Side-chain swaps in a minibinder against ArsR

The target is the arsenic resistance operon repressor ArsR, from the Terrabacteria group.

Target sequence: MSIQTDVDISGTAAGLKALGDPVRLRLLQELAGRPGGESCVCDLLELFDLSQPTISHHLKVLRGAGLVVSERRGTWMYYRVVTDAVRQLSDALRAMAVVSGSVEECR

Starting binder sequence: MKEYEVTFFDKNDNEYKIILGADIDIDLEEVEELLEKIGKKNVKMFYMGDYGEYDEDDEMSEKDEKYANELYEKIKELLQ

Co-folded model of the target and the binder:
């Protein structure tokens, strides 16, 4: 019996790699906590002691991994969390937290 | 070599884009030429982002971050 589901290993690894940075994890957390899961870069800059190009780079990494999308509204870029992508990462990790201990067990 | 796309916005929300990353002196000379065309007093903000496709193995090195921050700050100084 295998406890491993059909996890998309390549996609999961890419997403986890993108979140393997404290700034990027904090950025995703901040976006997820805002109405609609979105924020303009201007507001995000106020929360970090980092320059605009550094924040922009981290957001591009998150977008490249499919964890956020972006949209220009006027002069500012807005970023929004892709909740389904985050859930897929969570589900993948959850599937690996089940340890097989019995020949009859299925989860 | 890391490249950056800098977008300047004038008071009418017109966009003016420039790709930078050659070296700091060349980049600033090109920015100054563009700002003379726009008019420094007409620029209401600018945005600096990575240029090109994302490479998942391309973390922002300390040298890249230092370069980007220096370029960003010097552009801010040109607009003051």
């Amino acid at each position: 019996m295998s406890i491993q589901t059909d996890v998309d290993i390549s996609g999961t690894a890419a997403g986890l790699k993108a979140l393997g940075d404290p700034v990027r994890l904090r950025l995703l957390q901040e976006l997820a906590g805002r109405p609609g899961g979105e924020s303009c870069v201007c507001d995000l800059l106020e929360l970090f002691d980092l320059s605009q190009p550094t924040i922009s780079h981290h957001l591009k990494v998150l977008r490249g991994a499919g964890l956020v999308v972006s949209e220009r509204r006027g002069t500012w870029m807005y970023y929004r969390v892709v909740t389904d992508a985050v859930r897929q990462l969570s589900d993948a990790l959850r599937a690996m937290a089940v340890v097989s201990g019995s020949v009859e067990e299925c989860r | 070599m890391k490249e950056y796309e800098v977008t300047f916005f004038d008071k009418n929300d017109n966009e003016y884009k420039i790709i930078l990353g050659a070296d700091i002196d060349i980049d600033l000379e090109e920015v100054e030429e563009l700002l003379e065309k726009i008019g420094k007093k007409n620029v209401k903000m600018f945005y600096m982002g990575d240029y090109g496709e994302y490479d998942e193995d391309d973390e922002m090195s300390e040298k890249d971050e230092k370069y980007a921050n220096e370029l960003y700050e010097k552009i801010k100084e040109l607009l003051q």

All structures here are predicted, and every verdict on binding is computed from their interfaces rather than measured.

The first step changes the binder's Met48 to Leu, Met60 to Glu and Tyr72 to His. Met48, in the third strand, hydrogen-bonds through the backbone to the target's Gln52 and rests on its Pro53. Loop residue Met60 meets the target's His57, and Tyr72, in the second helix, covers target residues Gln52 and Pro53. Together the swaps are predicted to impair binding severely. No reliable complex emerges, and the blame cannot be apportioned.

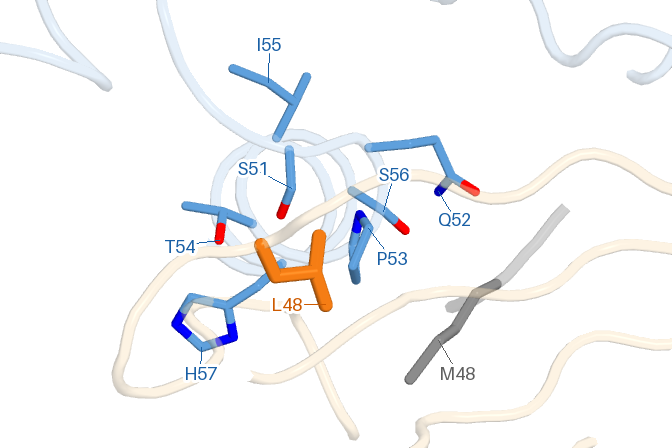
Met48 to Leu near the target's Gln52 and Pro53, with the old side chain gray, the new one orange and target residues blue. Dashes in these pictures mark polar contacts in a single prediction; the text goes by what most predictions agree on, which may be fewer bonds.

Next comes Phe46 to Gly, at a third-strand position that only grazes the target's Gln52. The variant scores far below the incumbent, still the starting design, and has no dependable placement. So slight a contact hardly explains this; glycine may instead weaken the binder's own sheet.

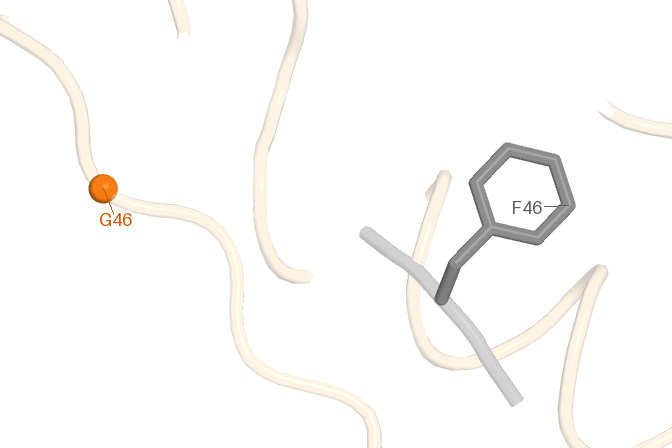
Phe46 to Gly, with no target residue close enough to be drawn.

The neighbouring swap, Tyr47 to Ile, replaces a ring lying against the target's Gln52 and Met77. Predicted binding is essentially unchanged, and the incumbent stays. Isoleucine merely brushes the target's Gln52, so the ring's packing seems dispensable here.

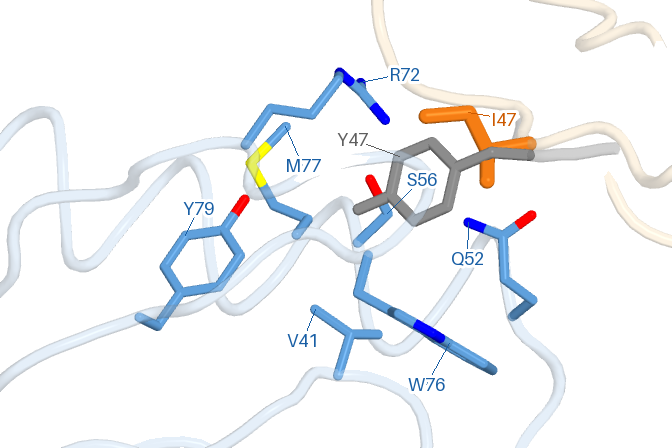
Tyr47 to Ile beside the target's Val41, Gln52 and Met77.

Tyr72 to Leu then takes the ring off the target's Gln52 and Pro53. This is expected to reduce affinity sharply. The binder finds no convincing position, perhaps because a branched side chain cannot reproduce the stacking of a flat ring on proline.

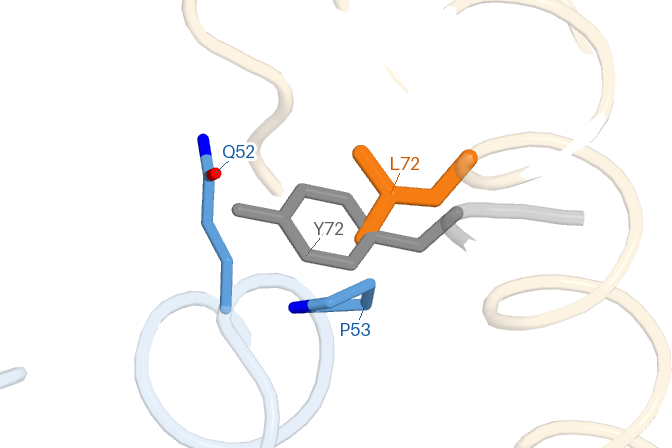
Tyr72 to Leu with the target's Gln52 and Pro53.

Glu59 to Asp shortens a loop residue that forms a salt bridge with the target's Arg24. The result scores level with the incumbent and is not kept. Aspartate only skims the target's Arg24 and His57, suggesting that the bridge contributes little.

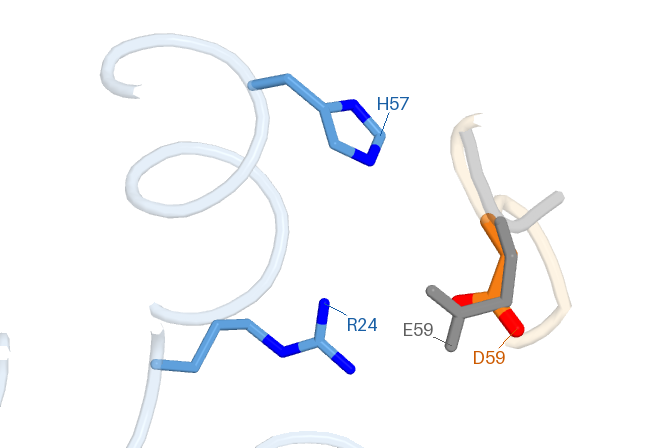
Glu59 to Asp near the target's Arg24 and His57.

The following step combines Glu32 to Lys, Tyr47 to Asn and Asn69 to Ile. Glu32, in the first helix, has no lasting target contact; Tyr47 lies on the target's Gln52 and Met77; Asn69, in the second helix, hydrogen-bonds to its Ser51. Expected affinity hardly moves, so the incumbent stands. Lys32 remains uninvolved, Asn47 grazes the target's Gln52 and Thr75, and Ile69 leans on its Ser51. Neither the ring nor the hydrogen bond appears essential.

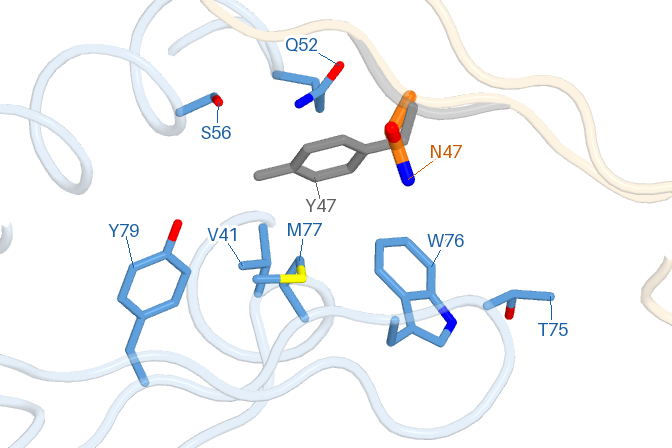
Tyr47 to Asn near the target's Gln52, Thr75 and Met77.

Tyr54 to Asp alters a loop residue resting on the target's Val61 and Gly64. The swap is predicted to improve binding and becomes the incumbent. Asp54 forms salt bridges with the target's Lys60 and Arg63, packing against both and Gly64. The binder's Glu53 also gains a backbone hydrogen bond to that lysine, and its Glu56 settles on the target's Ala14 and Ala65. A small acid probably complements this basic stretch of helix better than a bulky ring.

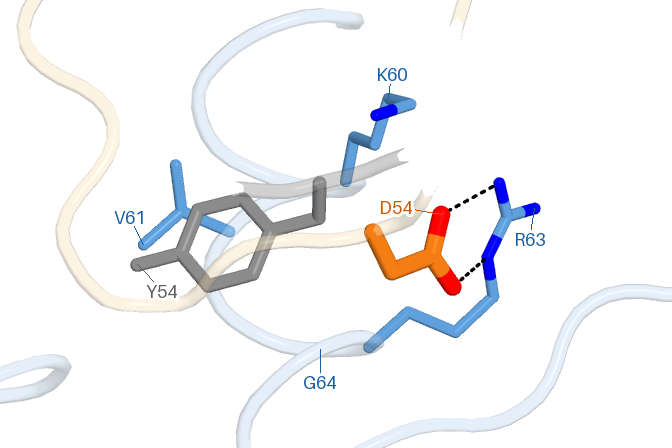
Tyr54 to Asp among the target's Lys60, Val61, Arg63 and Gly64.

Now Glu15 to Arg, Met48 to Ala and Glu53 to Lys arrive together. Glu15, in the second strand, pairs with the target's Arg72. Met48 covers the target's Pro53 and makes backbone hydrogen bonds to its Gln52 and Ser56, while Glu53 bonds through the backbone to its Lys60. The combination falls far below the incumbent in score. With no trustworthy complex to inspect, charge repulsion and lost packing are both plausible causes.

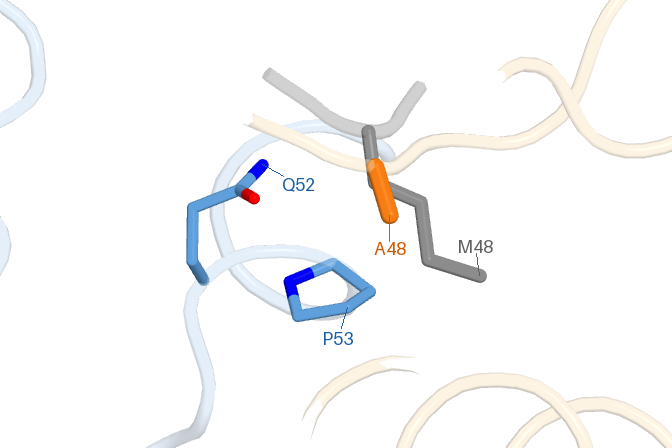
Met48 to Ala beside the target's Gln52 and Pro53.

The next swaps are Asp50 to Glu, Glu56 to Tyr and Asn69 to Lys. Asp50, in the third strand, hydrogen-bonds to the target's His57 and packs against it and Lys60. Glu56 sits on the target's Ala14 and Ala65, and Asn69 bonds to its Ser51. The trio is expected to enhance affinity greatly, and all are carried forward. Glu50 keeps the aspartate's contacts, Tyr56 spreads over the target's Ala14, Lys17 and Ala65, and Lys69 rests on its Ser51. Asp54 stops packing on the target's Lys60 but retains the salt bridge. A ring should suit those alanines better than a carboxylate, although no swap is tested alone.

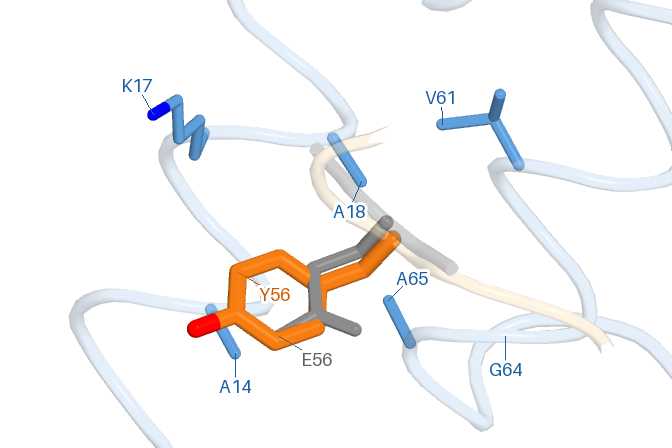
Glu56 to Tyr with the target's Ala14, Lys17 and Ala65.

Glu50 to Ser, Asp54 to Tyr and Asp55 to Leu follow. Glu50 engages the target's His57 and Lys60, Asp54 bridges its Lys60 and Arg63, and Asp55 lightly touches the same helix. A steep loss of binding is predicted. The binder has no secure placement, possibly because so much negative charge is withdrawn from beside a basic surface.

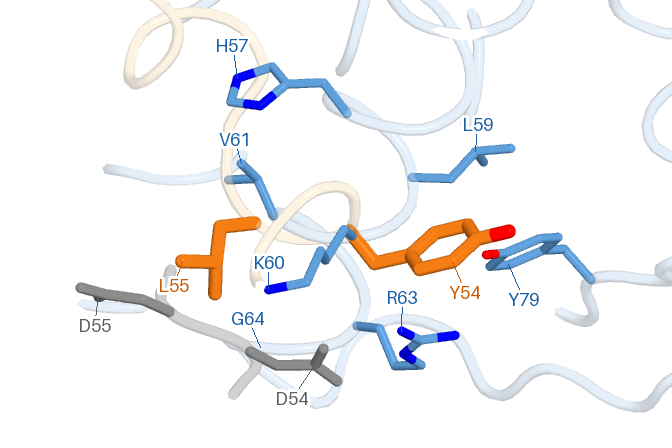
Asp54 to Tyr and Asp55 to Leu near the target's Lys60, Arg63 and Gly64.

Tyr72 to His, now on its own, changes the ring over the target's Gln52 and Pro53. It scores about even with the incumbent and is not adopted. Histidine preserves both contacts. Set against the leucine result, albeit in a different background, this suggests that a flat ring matters more than its identity.

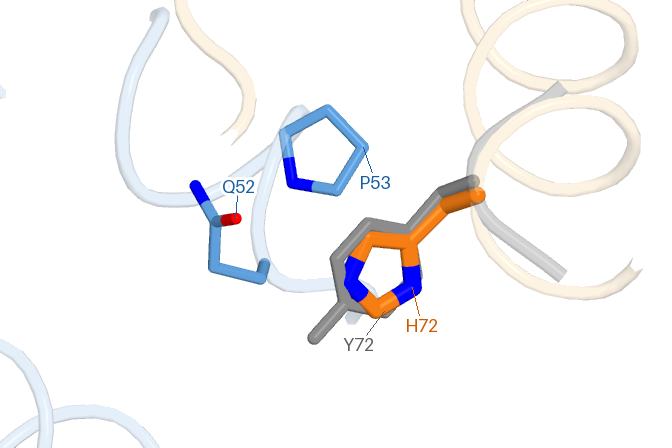
Tyr72 to His against the target's Gln52 and Pro53.

Another step brings Lys2 to Glu, Glu53 to Val and Glu65 to Asn. Lys2 brushes the target's His57, Glu53 makes the backbone bond to its Lys60, and Glu65, in the second helix, hydrogen-bonds to its Thr54. Affinity is expected to drop heavily. No clear binding mode remains; valine might distort the loop, or asparagine fall short of the threonine.

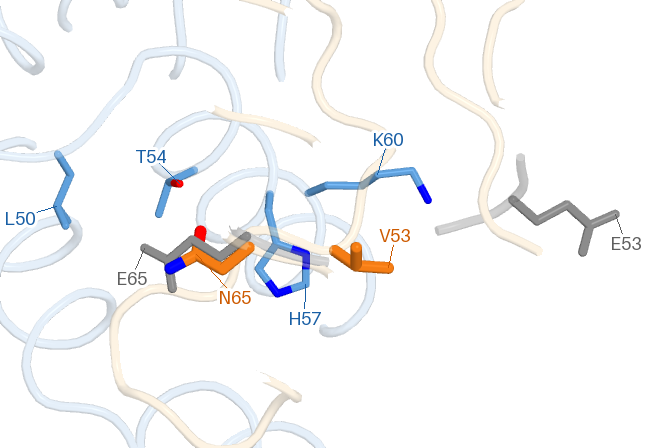
Glu65 to Asn and Glu53 to Val near the target's Thr54, His57 and Lys60.

Then come Asp55 to Ile, Asp58 to Thr and Glu65 to Leu. Asp55 skims the target's Lys60, Val61 and Gly64, Asp58 lies on its His57, and Glu65 bonds to its Thr54. This variant scores far below the incumbent. Its placement is uncertain, and either the lost acidity or leucine's inability to hydrogen-bond could contribute.

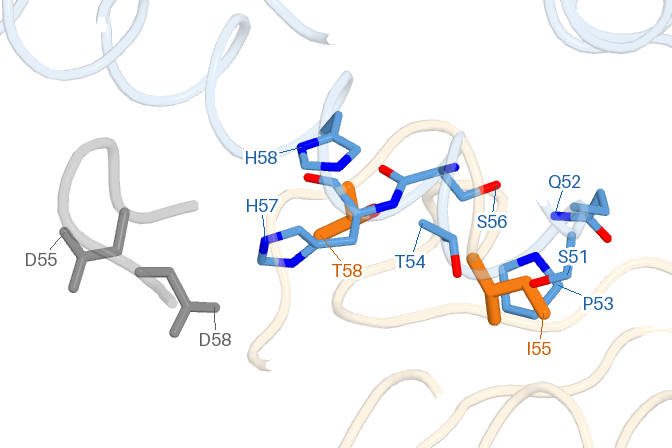
Asp55 to Ile and Asp58 to Thr, shown with the target's Pro53, Thr54 and His57.

Asp55 to Ser changes only that lightly touching loop residue. It makes little difference to predicted binding, and the incumbent holds. Serine grazes the target's Val61 and Gly64, and the binder's Asp57 loses its salt bridge to the target's Lys17. Apparently neither that bridge nor the charge at position 55 is critical.

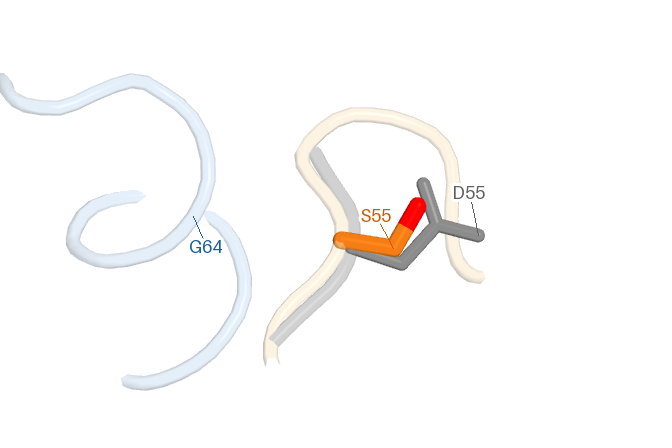
Asp55 to Ser beside the target's Gly64.

Glu15 to Arg returns with Glu59 to Met and Ala68 to Thr. Glu15 packs and pairs with the target's Arg72, Glu59 now just brushes its His57, and Ala68, in the second helix, sits on its Pro53. These swaps are predicted to impair binding badly. No credible complex forms; arginine facing arginine, or threonine crowding the proline, may be responsible.

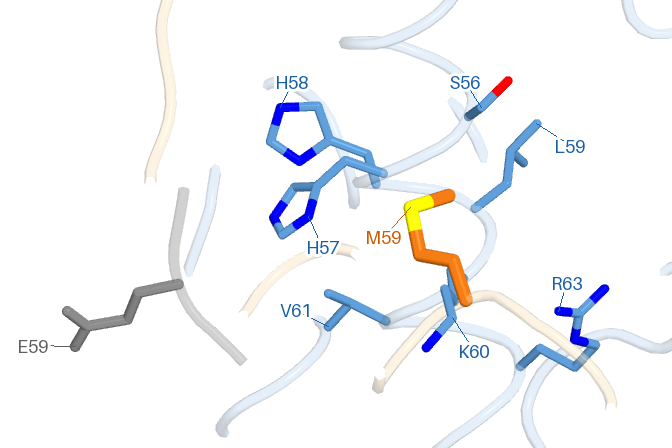
Glu59 to Met, shown with the target's His57, Lys60 and Val61.

Met45 to Phe, Asp58 to Glu and Glu59 to Arg are tried next. Met45, in the third strand, lies against the target's Thr75 and Trp76, while Asp58 rests on its His57 and Glu59 grazes it. Expected affinity is much reduced. The model cannot place the binder firmly. Phenylalanine may be too bulky, or arginine unwelcome near the target's Arg24.

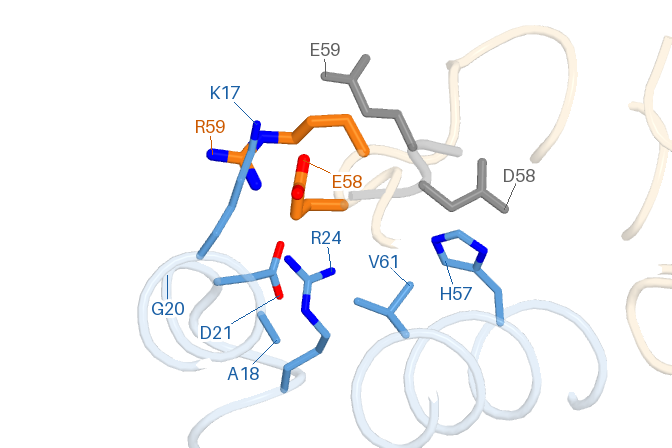
Asp58 to Glu and Glu59 to Arg near the target's Lys17, Arg24 and His57.

Ile26 to Glu is then combined with Met45 to Ala and Tyr72 to His. Ile26, in the first helix, has no persistent target contact; Met45 meets the target's Thr75 and Trp76, and Tyr72 its Gln52 and Pro53. The variant scores above the incumbent and replaces it. Glu26 makes no steady contact either, Ala45 keeps only the target's Thr75, and His72 retains the tyrosine's partners. The binder's Glu15 loses its salt bridge. These contacts do not explain the gain, though histidine's neutrality alone points toward the other swaps.

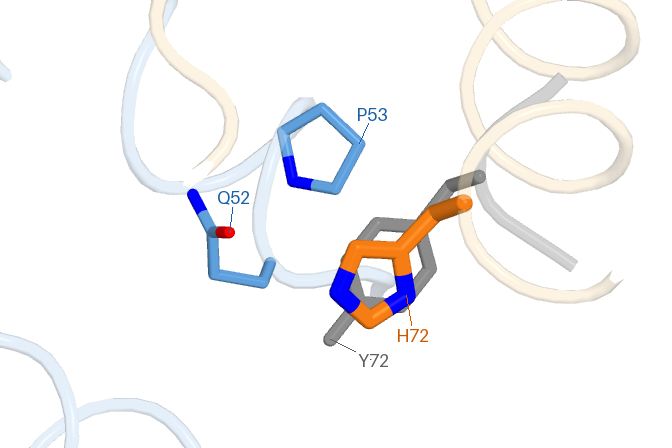
Tyr72 to His next to the target's Gln52 and Pro53.

That design is the best overall, scoring far above the start with a confidently predicted interface. It carries Ile26 to Glu, Met45 to Ala, Asp50 to Glu, Tyr54 to Asp, Glu56 to Tyr, Asn69 to Lys and Tyr72 to His.

Final binder sequence: MKEYEVTFFDKNDNEYKIILGADIDEDLEEVEELLEKIGKKNVKAFYMGEYGEDDYDDEMSEKDEKYAKELHEKIKELLQ

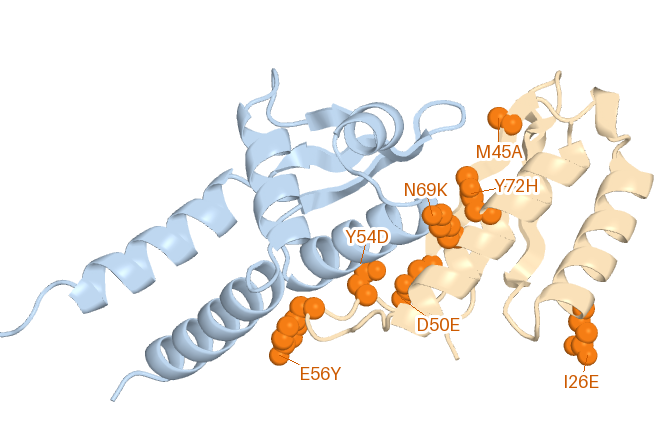
The final complex, with the target pale blue, the binder pale orange and side chains that differ from the start as orange spheres.

Against this target, the predictions favor acids along its His57, Lys60 and Arg63, most clearly Asp at binder position 54, with Glu or Asp at 50. They favor a flat ring, Tyr or His, at binder position 72 over the target's Gln52 and Pro53, flanked by the binder's Met48 and Ala68. Tyr at 56 over the target's Ala14 and Ala65 and a small residue at 45 belong to improved designs, though neither is isolated. Binder positions 47 and 69 are tolerant, as are 55 and 59 to small polar replacements.

The predictions disfavor Gly at binder position 46 and Leu at 72. On the weaker evidence of combined swaps, they also argue against replacing the binder's Met48 or Glu65, stripping several acids from its loop, or pointing positive charges at the target's basic residues.